# Reading a minibinder's interface with a Siccibacter DUF1318 protein

Our starting design is an 88-residue minibinder that lays its strands and loops against a DUF1318 domain-containing protein from Siccibacter. Every complex here is a computed model, and every binding outcome is a prediction, not a measurement.

Target sequence: MKHITALLTLCLCTPAWADTPSLARRCLDYGKAQMAQNRDVLARLNASRIDEQDVEINRYDGYVGRQPVATELRAALRDRQGVSGKMLCLLNDDTPLYVYIEPRA

Starting binder: GSSSNFAAMLGKDKDGNPSVLILHKEPTNFVYIDKDGKIYVYFKGGKKEEELKDLPSKEEMLEALKELKKLIDHPLVDKLIEKVKELQ

Folding the sequences together gives this model.
Amino acid sequence: MKHITALLTLCLCTPAWADTPSLARRCLDYGKAQMAQNRDVLARLNASRIDEQDVEINRYDGYVGRQPVATELRAALRDRQGVSGKMLCLLNDDTPLYVYIEPRA
Amino acid sequence: GSSSNFAAMLGKDKDGNPSVLILHKEPTNFVYIDKDGKIYVYFKGGKKEEELKDLPSKEEMLEALKELKKLIDHPLVDKLIEKVKELQ
């Protein structure tokens, strides 16, 4: 995945700070960081990518504890064999707060 | 793979303190547990006490926390497992 996006039209059409696939990748990176001491899980996550065609963002008015959590992101993960898992991510704006990754059974 | 309808997640609050969230995997509600073990219940959509019907049982909370413990070794998770065992 390239770190740089040369998307001229994004600047002209909509003010978007992060696109949907970028938010999903940020959530996955957050999950990987939490699994740093779990070699097997981390290896599976490192072999997986966000399925950019299967990312859903839902917004709602609510809190988790004392902090606003207005964004729920769901994404499929894929590896060389197909769908490798599902990710649920809760965010405050563009900052992941909680990530759950369920591997394919 | 967990058979529970609930998942536990370790995260951080806005101040950087560790916290645990337990939620239904088809989310309708949240159980949030802060760094001190204080439990809050919130519902998607804002209503509180009338929506308590989908809250995890003690056993469902323990199962979710034990699954989290298999993935992450963190003192808050251990503390919460003991605290939930004490619930009645």

The binder's first two strands place Ala7, Met9, Leu21 and Leu23 on a largely hydrophobic target patch formed by Val64, Leu88, Tyr98, Val99 and Tyr100. Loop lysines reach target Gln67, Glu72 and Arg74, while the end of a binder helix meets target Met35 and Asn38.

Every swap is in the binder, and each mutant is built on and compared with the running best, initially this design.

## 1. G11K/K44I

Gly11, in the first strand, grazes target Tyr30, Gln34, Leu97 and Tyr98. Loop residue Lys44 rests on target Tyr60 and forms a salt bridge with Glu72. What happens with lysine at 11 and isoleucine at 44?

Result: Computed binding goes down sharply, and the model finds no reliable placement for the binder. Crowding at 11 or the missing salt bridge could be responsible.

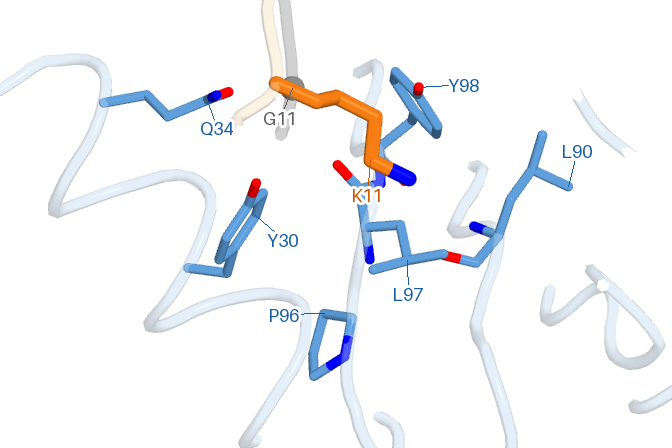
G11K laid onto the earlier pose, with the old residue gray, the new one orange, and target residues including Tyr30, Gln34 and Tyr98 blue. These views use one predicted model apiece and draw its polar contacts as dashes; the discussion ignores those that don't recur across predictions.

## 2. L21F

Leu21, in the second strand, sits against target Val64 and Tyr98. How does an aromatic ring fare here?

Result: Computed binding goes down. Phenylalanine touches target Gln67, Val69, Leu90 and Tyr98, but binder Leu71 loses its backbone hydrogen bond to target Asn38. The larger ring may shift how the binder sits.

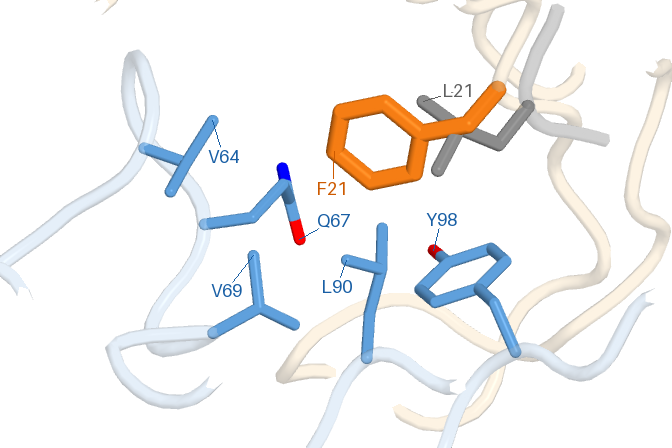
L21F among target Val64, Gln67, Val69, Leu90 and Tyr98.

## 3. G11A

Return to Gly11 and its faint contact with target Tyr30, Gln34, Leu97 and Tyr98. What does adding a methyl group do?

Result: Computed binding falls steeply. Alanine packs against target Tyr98, which hardly explains the loss. The site probably needs glycine's small size or backbone freedom.

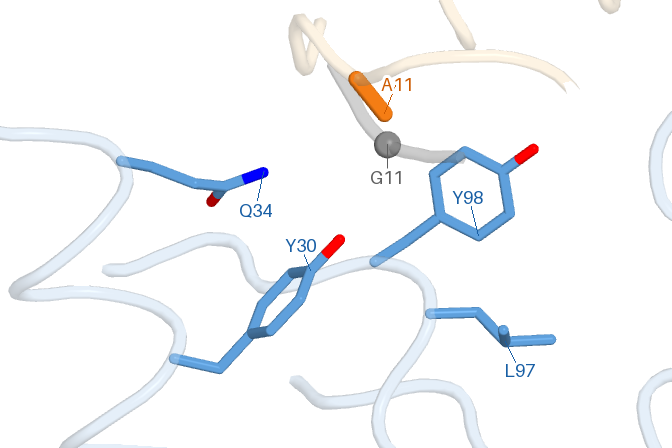
G11A beside target Tyr30, Gln34, Leu97 and Tyr98.

## 4. D13Y/F30M

Asp13, in the first strand, brushes target Gln67, and Phe30, in the third, skims target Tyr60 and Leu90. What do you expect from tyrosine and methionine, respectively?

Result: Computed binding is about level, so the starting design remains the running best. Both new side chains pack more fully against those same neighbors, apparently with little net benefit.

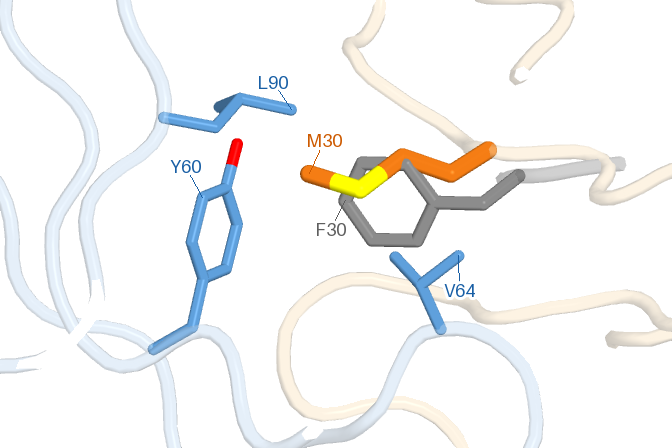
F30M near target Tyr60, Val64 and Leu90.

## 5. A7P/A8N

In the first strand, Ala7 lies against target Tyr100, which binder Ala8 only just reaches. What if they become proline and asparagine?

Result: There is a large drop in computed binding, with no dependable pose. Proline lacks a backbone amide hydrogen and may distort the strand, though asparagine could share the blame.

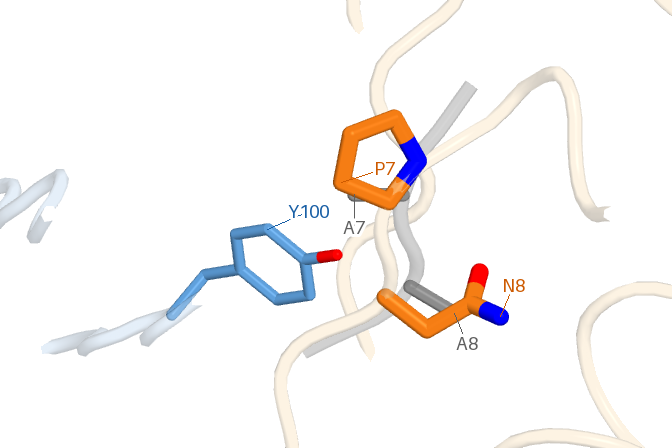
A7P/A8N beside target Tyr100.

## 6. Y40E/K44Y

Tyr40, in the fourth strand, lightly touches target Arg66, while Lys44 meets target Tyr60 and Glu72. Which way do glutamate at 40 and tyrosine at 44 take us?

Result: Down goes computed binding. The new tyrosine packs against target Tyr60 and Leu90 and hydrogen-bonds to Glu72, but the glutamate finds no lasting partner. Losing either the ring at 40 or the salt bridge at 44 may be the cost.

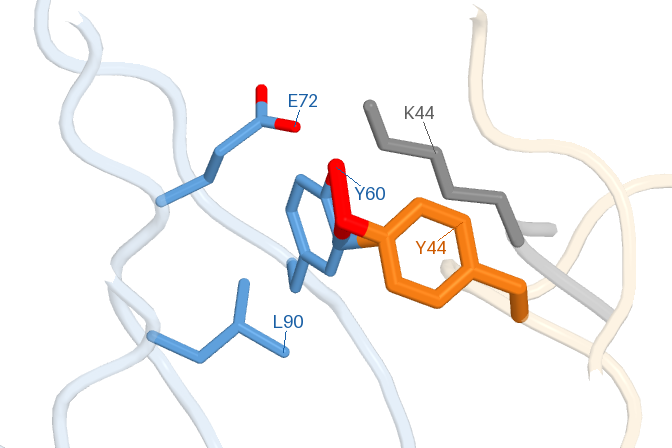
K44Y with target Tyr60, Glu72 and Leu90.

## 7. Y40N

Now Tyr40 changes alone, to asparagine. How much depends on a residue that grazes target Arg66?

Result: Computed binding drops. Asparagine makes no stable target contact, and binder Ile72 leaves target Met35. The tyrosine may support the binder's own shape, which would also fit the previous mutant.

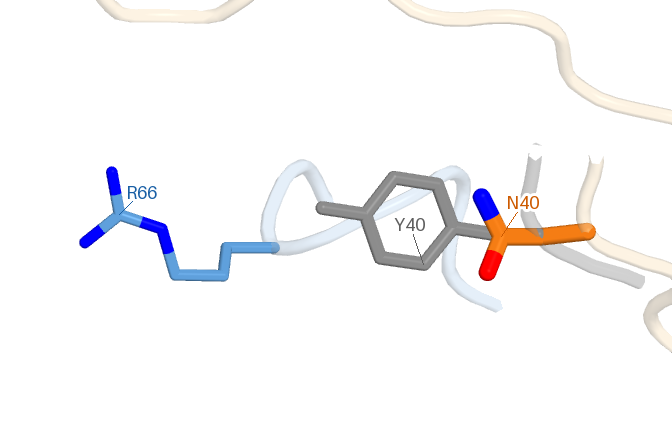
Y40N near target Arg66.

## 8. M9D/Y32Q

Met9, in the first strand, nestles against target Tyr98, Val99 and Tyr100. Tyr32, in the third, covers target Val64 and Gly65. What follows when they become aspartate and glutamine?

Result: Computed binding plunges, and no convincing complex emerges. Burying a charge at 9 in a hydrophobic patch is a likely cause, although this pair cannot isolate it.

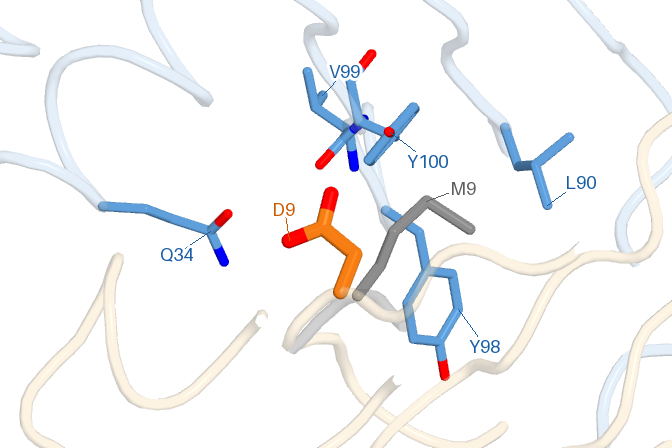
M9D laid onto the earlier pose, near target Leu90, Tyr98, Val99 and Tyr100.

## 9. K14E/P27T

Loop residue Lys14 packs against target Gln67 and makes a backbone hydrogen bond to it. Pro27, in another loop, brushes target Arg74. What comes of glutamate at 14 and threonine at 27?

Result: Computed binding goes up, and this mutant becomes the running best. Glu14 leans on target Arg66. Thr27 has no steady partner, but its neighbors Glu26 and Thr28 gain hydrogen bonds to target Arg74 and Glu72, respectively. Removing a positive charge near arginine may help, as may freeing the loop from proline.

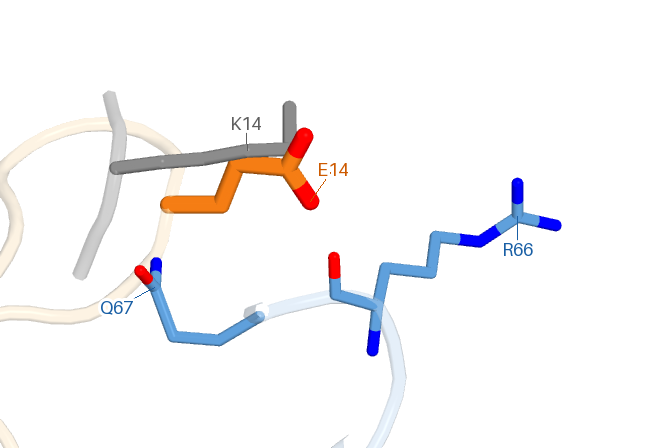
K14E beside target Arg66 and Gln67.

## 10. L10F/L21Y

In the new running best, first-strand Leu10 makes a backbone hydrogen bond to target Gln34, and Leu21 touches target Tyr98. How do phenylalanine at 10 and tyrosine at 21 compare?

Result: Computed binding goes far down. Phe10 keeps the bond and adds packing on target Gln34, while Tyr21 meets target Val64 and Tyr98. Binder Tyr42 loses its hydrogen bond to target Gly65, suggesting that the added bulk disturbs the fit.

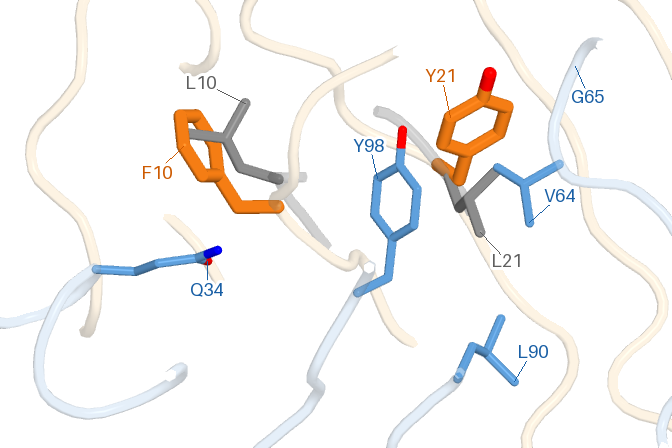
L10F/L21Y with target Gln34, Val64 and Tyr98.

## 11. Y42N

Tyr42, in the fourth strand, hydrogen-bonds to the backbone of target Gly65. What does the shorter asparagine do here?

Result: Computed binding rises, and Y42N joins K14E/P27T in the running best. Asn42 bonds to the backbone of target Tyr63 instead. Binder Thr28 and Leu71 gain packing on target Tyr60 and Val41, respectively, so the smaller side chain may let the surfaces settle closer.

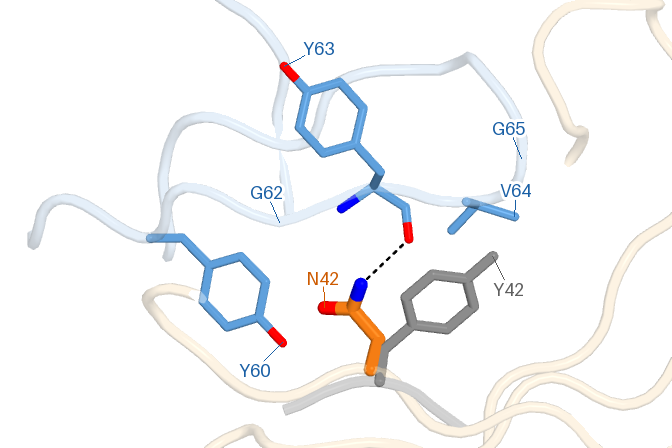
Y42N near target Tyr60, Tyr63 and Gly65.

## 12. D13T/E14Y

Asp13 now grazes target Tyr98. Glu14 lies against target Arg66 and Gln67, forming a salt bridge with the arginine. What about threonine at 13 and tyrosine at 14?

Result: Computed binding hardly moves, and neither swap is kept. Thr13 meets target Val64 and Gln67. Tyr14 packs against target Gln67, Thr95 and Leu97 and hydrogen-bonds to Asn92. These contacts may offset whatever the salt bridge supplies.

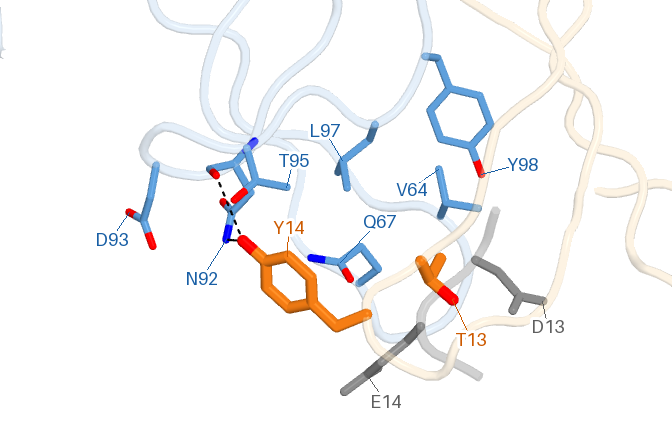
D13T/E14Y among target Val64, Gln67, Asn92, Thr95 and Leu97.

## 13. L21Y/K25L

Leu21 contacts target Val64 and Tyr98. Loop residue Lys25 packs against and hydrogen-bonds to target Tyr100, pairs with Glu102, and makes a backbone hydrogen bond to Arg74. Where do tyrosine at 21 and leucine at 25 lead?

Result: Computed binding goes down heavily. Tyr21 adds a hydrogen bond to the backbone of target Val64, but Leu25 loses lysine's salt bridge and side-chain hydrogen bond. Either that loss or bulk at 21 could explain the fall.

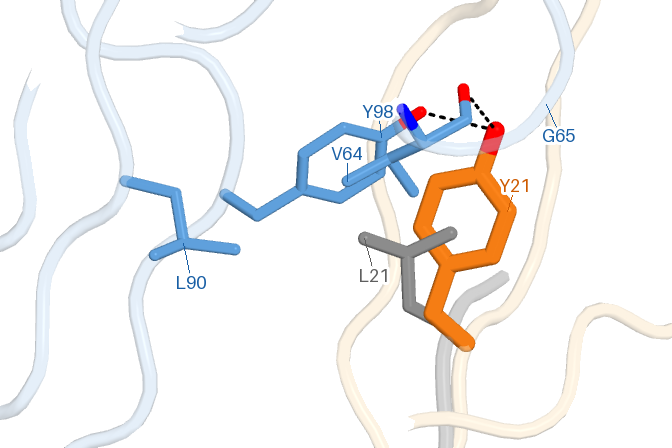
L21Y beside target Val64, Gly65, Leu90 and Tyr98.

## 14. S2H/M9F

Ser2, near the binder's N-terminus, skims target Glu102. Met9 now contacts target Leu90, Tyr98, Val99 and Tyr100. What is your guess for histidine at 2 and phenylalanine at 9?

Result: The fall in computed binding is large. His2 holds no steady contact, and Phe9 trades target Leu90 for Leu88. The binder's helix loses contacts with target Asn38 and Val41. A rigid ring may fit less well than flexible methionine, though neither swap is tested alone.

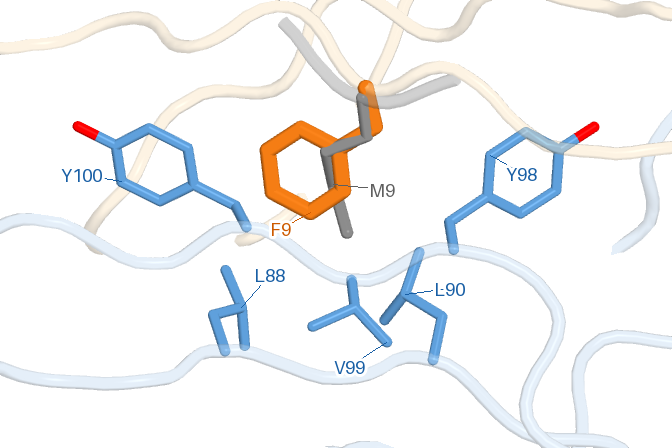
M9F among target Leu88, Leu90, Tyr98, Val99 and Tyr100.

## 15. E14W

Glu14 touches target Gln67 and pairs with Arg66. What happens when tryptophan takes its place?

Result: Computed binding holds about steady, and glutamate stays. Tryptophan spreads over target Arg66, Gln67 and Pro68. The salt bridge seems replaceable, so the gain from K14E/P27T may owe more to removing lysine or proline.

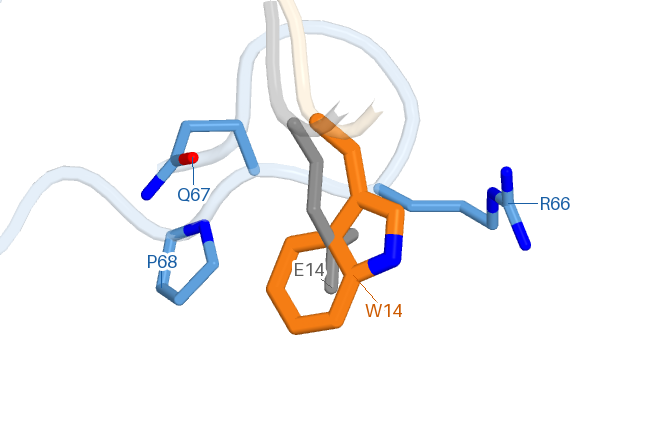
E14W beside target Arg66, Gln67 and Pro68.

## 16. Y32E

Tyr32 rests on target Val64. How does a charged glutamate fare in this third-strand position?

Result: Computed binding is essentially unchanged, and the running best stands. Glutamate still packs against target Val64, presumably through its methylene groups. The ring appears dispensable, which points toward M9D as the trouble in mutant 8.

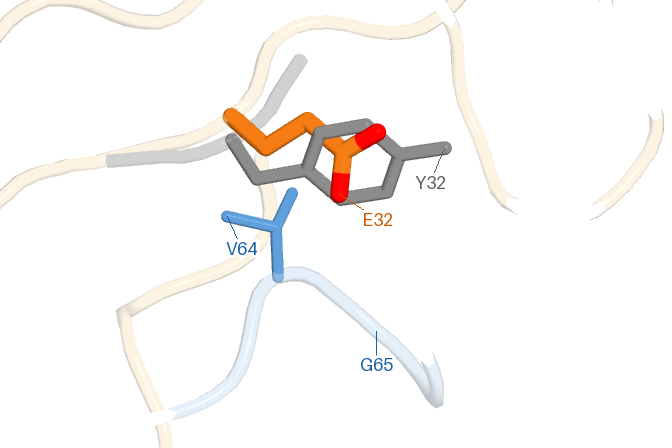
Y32E near target Val64 and Gly65.

## What this target asks of a binder

The overall best is mutant 11, carrying K14E/P27T/Y42N. Its computed binding is far above the starting design's, and its interface is predicted with confidence.

Final binder: GSSSNFAAMLGKDEDGNPSVLILHKETTNFVYIDKDGKIYVNFKGGKKEEELKDLPSKEEMLEALKELKKLIDHPLVDKLIEKVKELQ

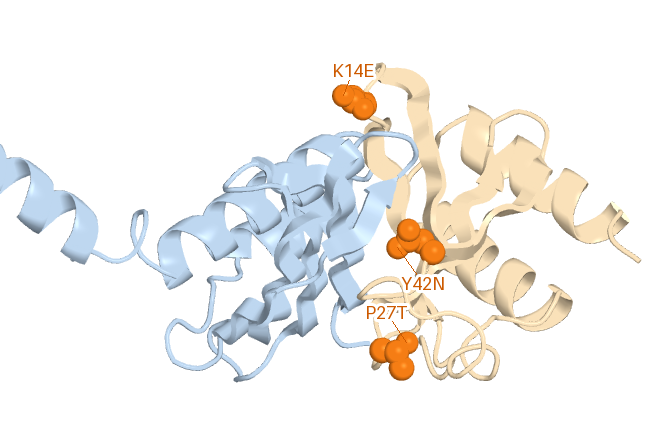
The final complex, with the target pale blue, the binder pale orange and the K14E/P27T/Y42N side chains as orange spheres.

At the center, the predictions favor small or flexible nonpolar side chains. Binder Ala7, Met9, Leu21 and Leu23 cover the target patch around Leu90, Tyr98 and Tyr100, and binder position 11 does best as glycine. Every mutant with a ring at 9 or 21, a charge at 9 or proline at 7 lowers computed binding, although only L21F is tested alone.

Around that center, the favored design makes polar contacts: Lys25 with target Tyr100 and Glu102, Thr28 and Lys44 with target Glu72, and a short Asn42 with the backbone of target Tyr63. Binder Leu71 adds packing on target Met35 and Val41. Position 14 accepts glutamate or a large aromatic in designs carrying Thr27, and position 32 accepts tyrosine or glutamate.

The predictions also favor keeping binder Tyr40, faint as its contact is. Avoid assuming that a lightly touching residue is free to change, or that a bulkier one with more contacts will raise computed binding.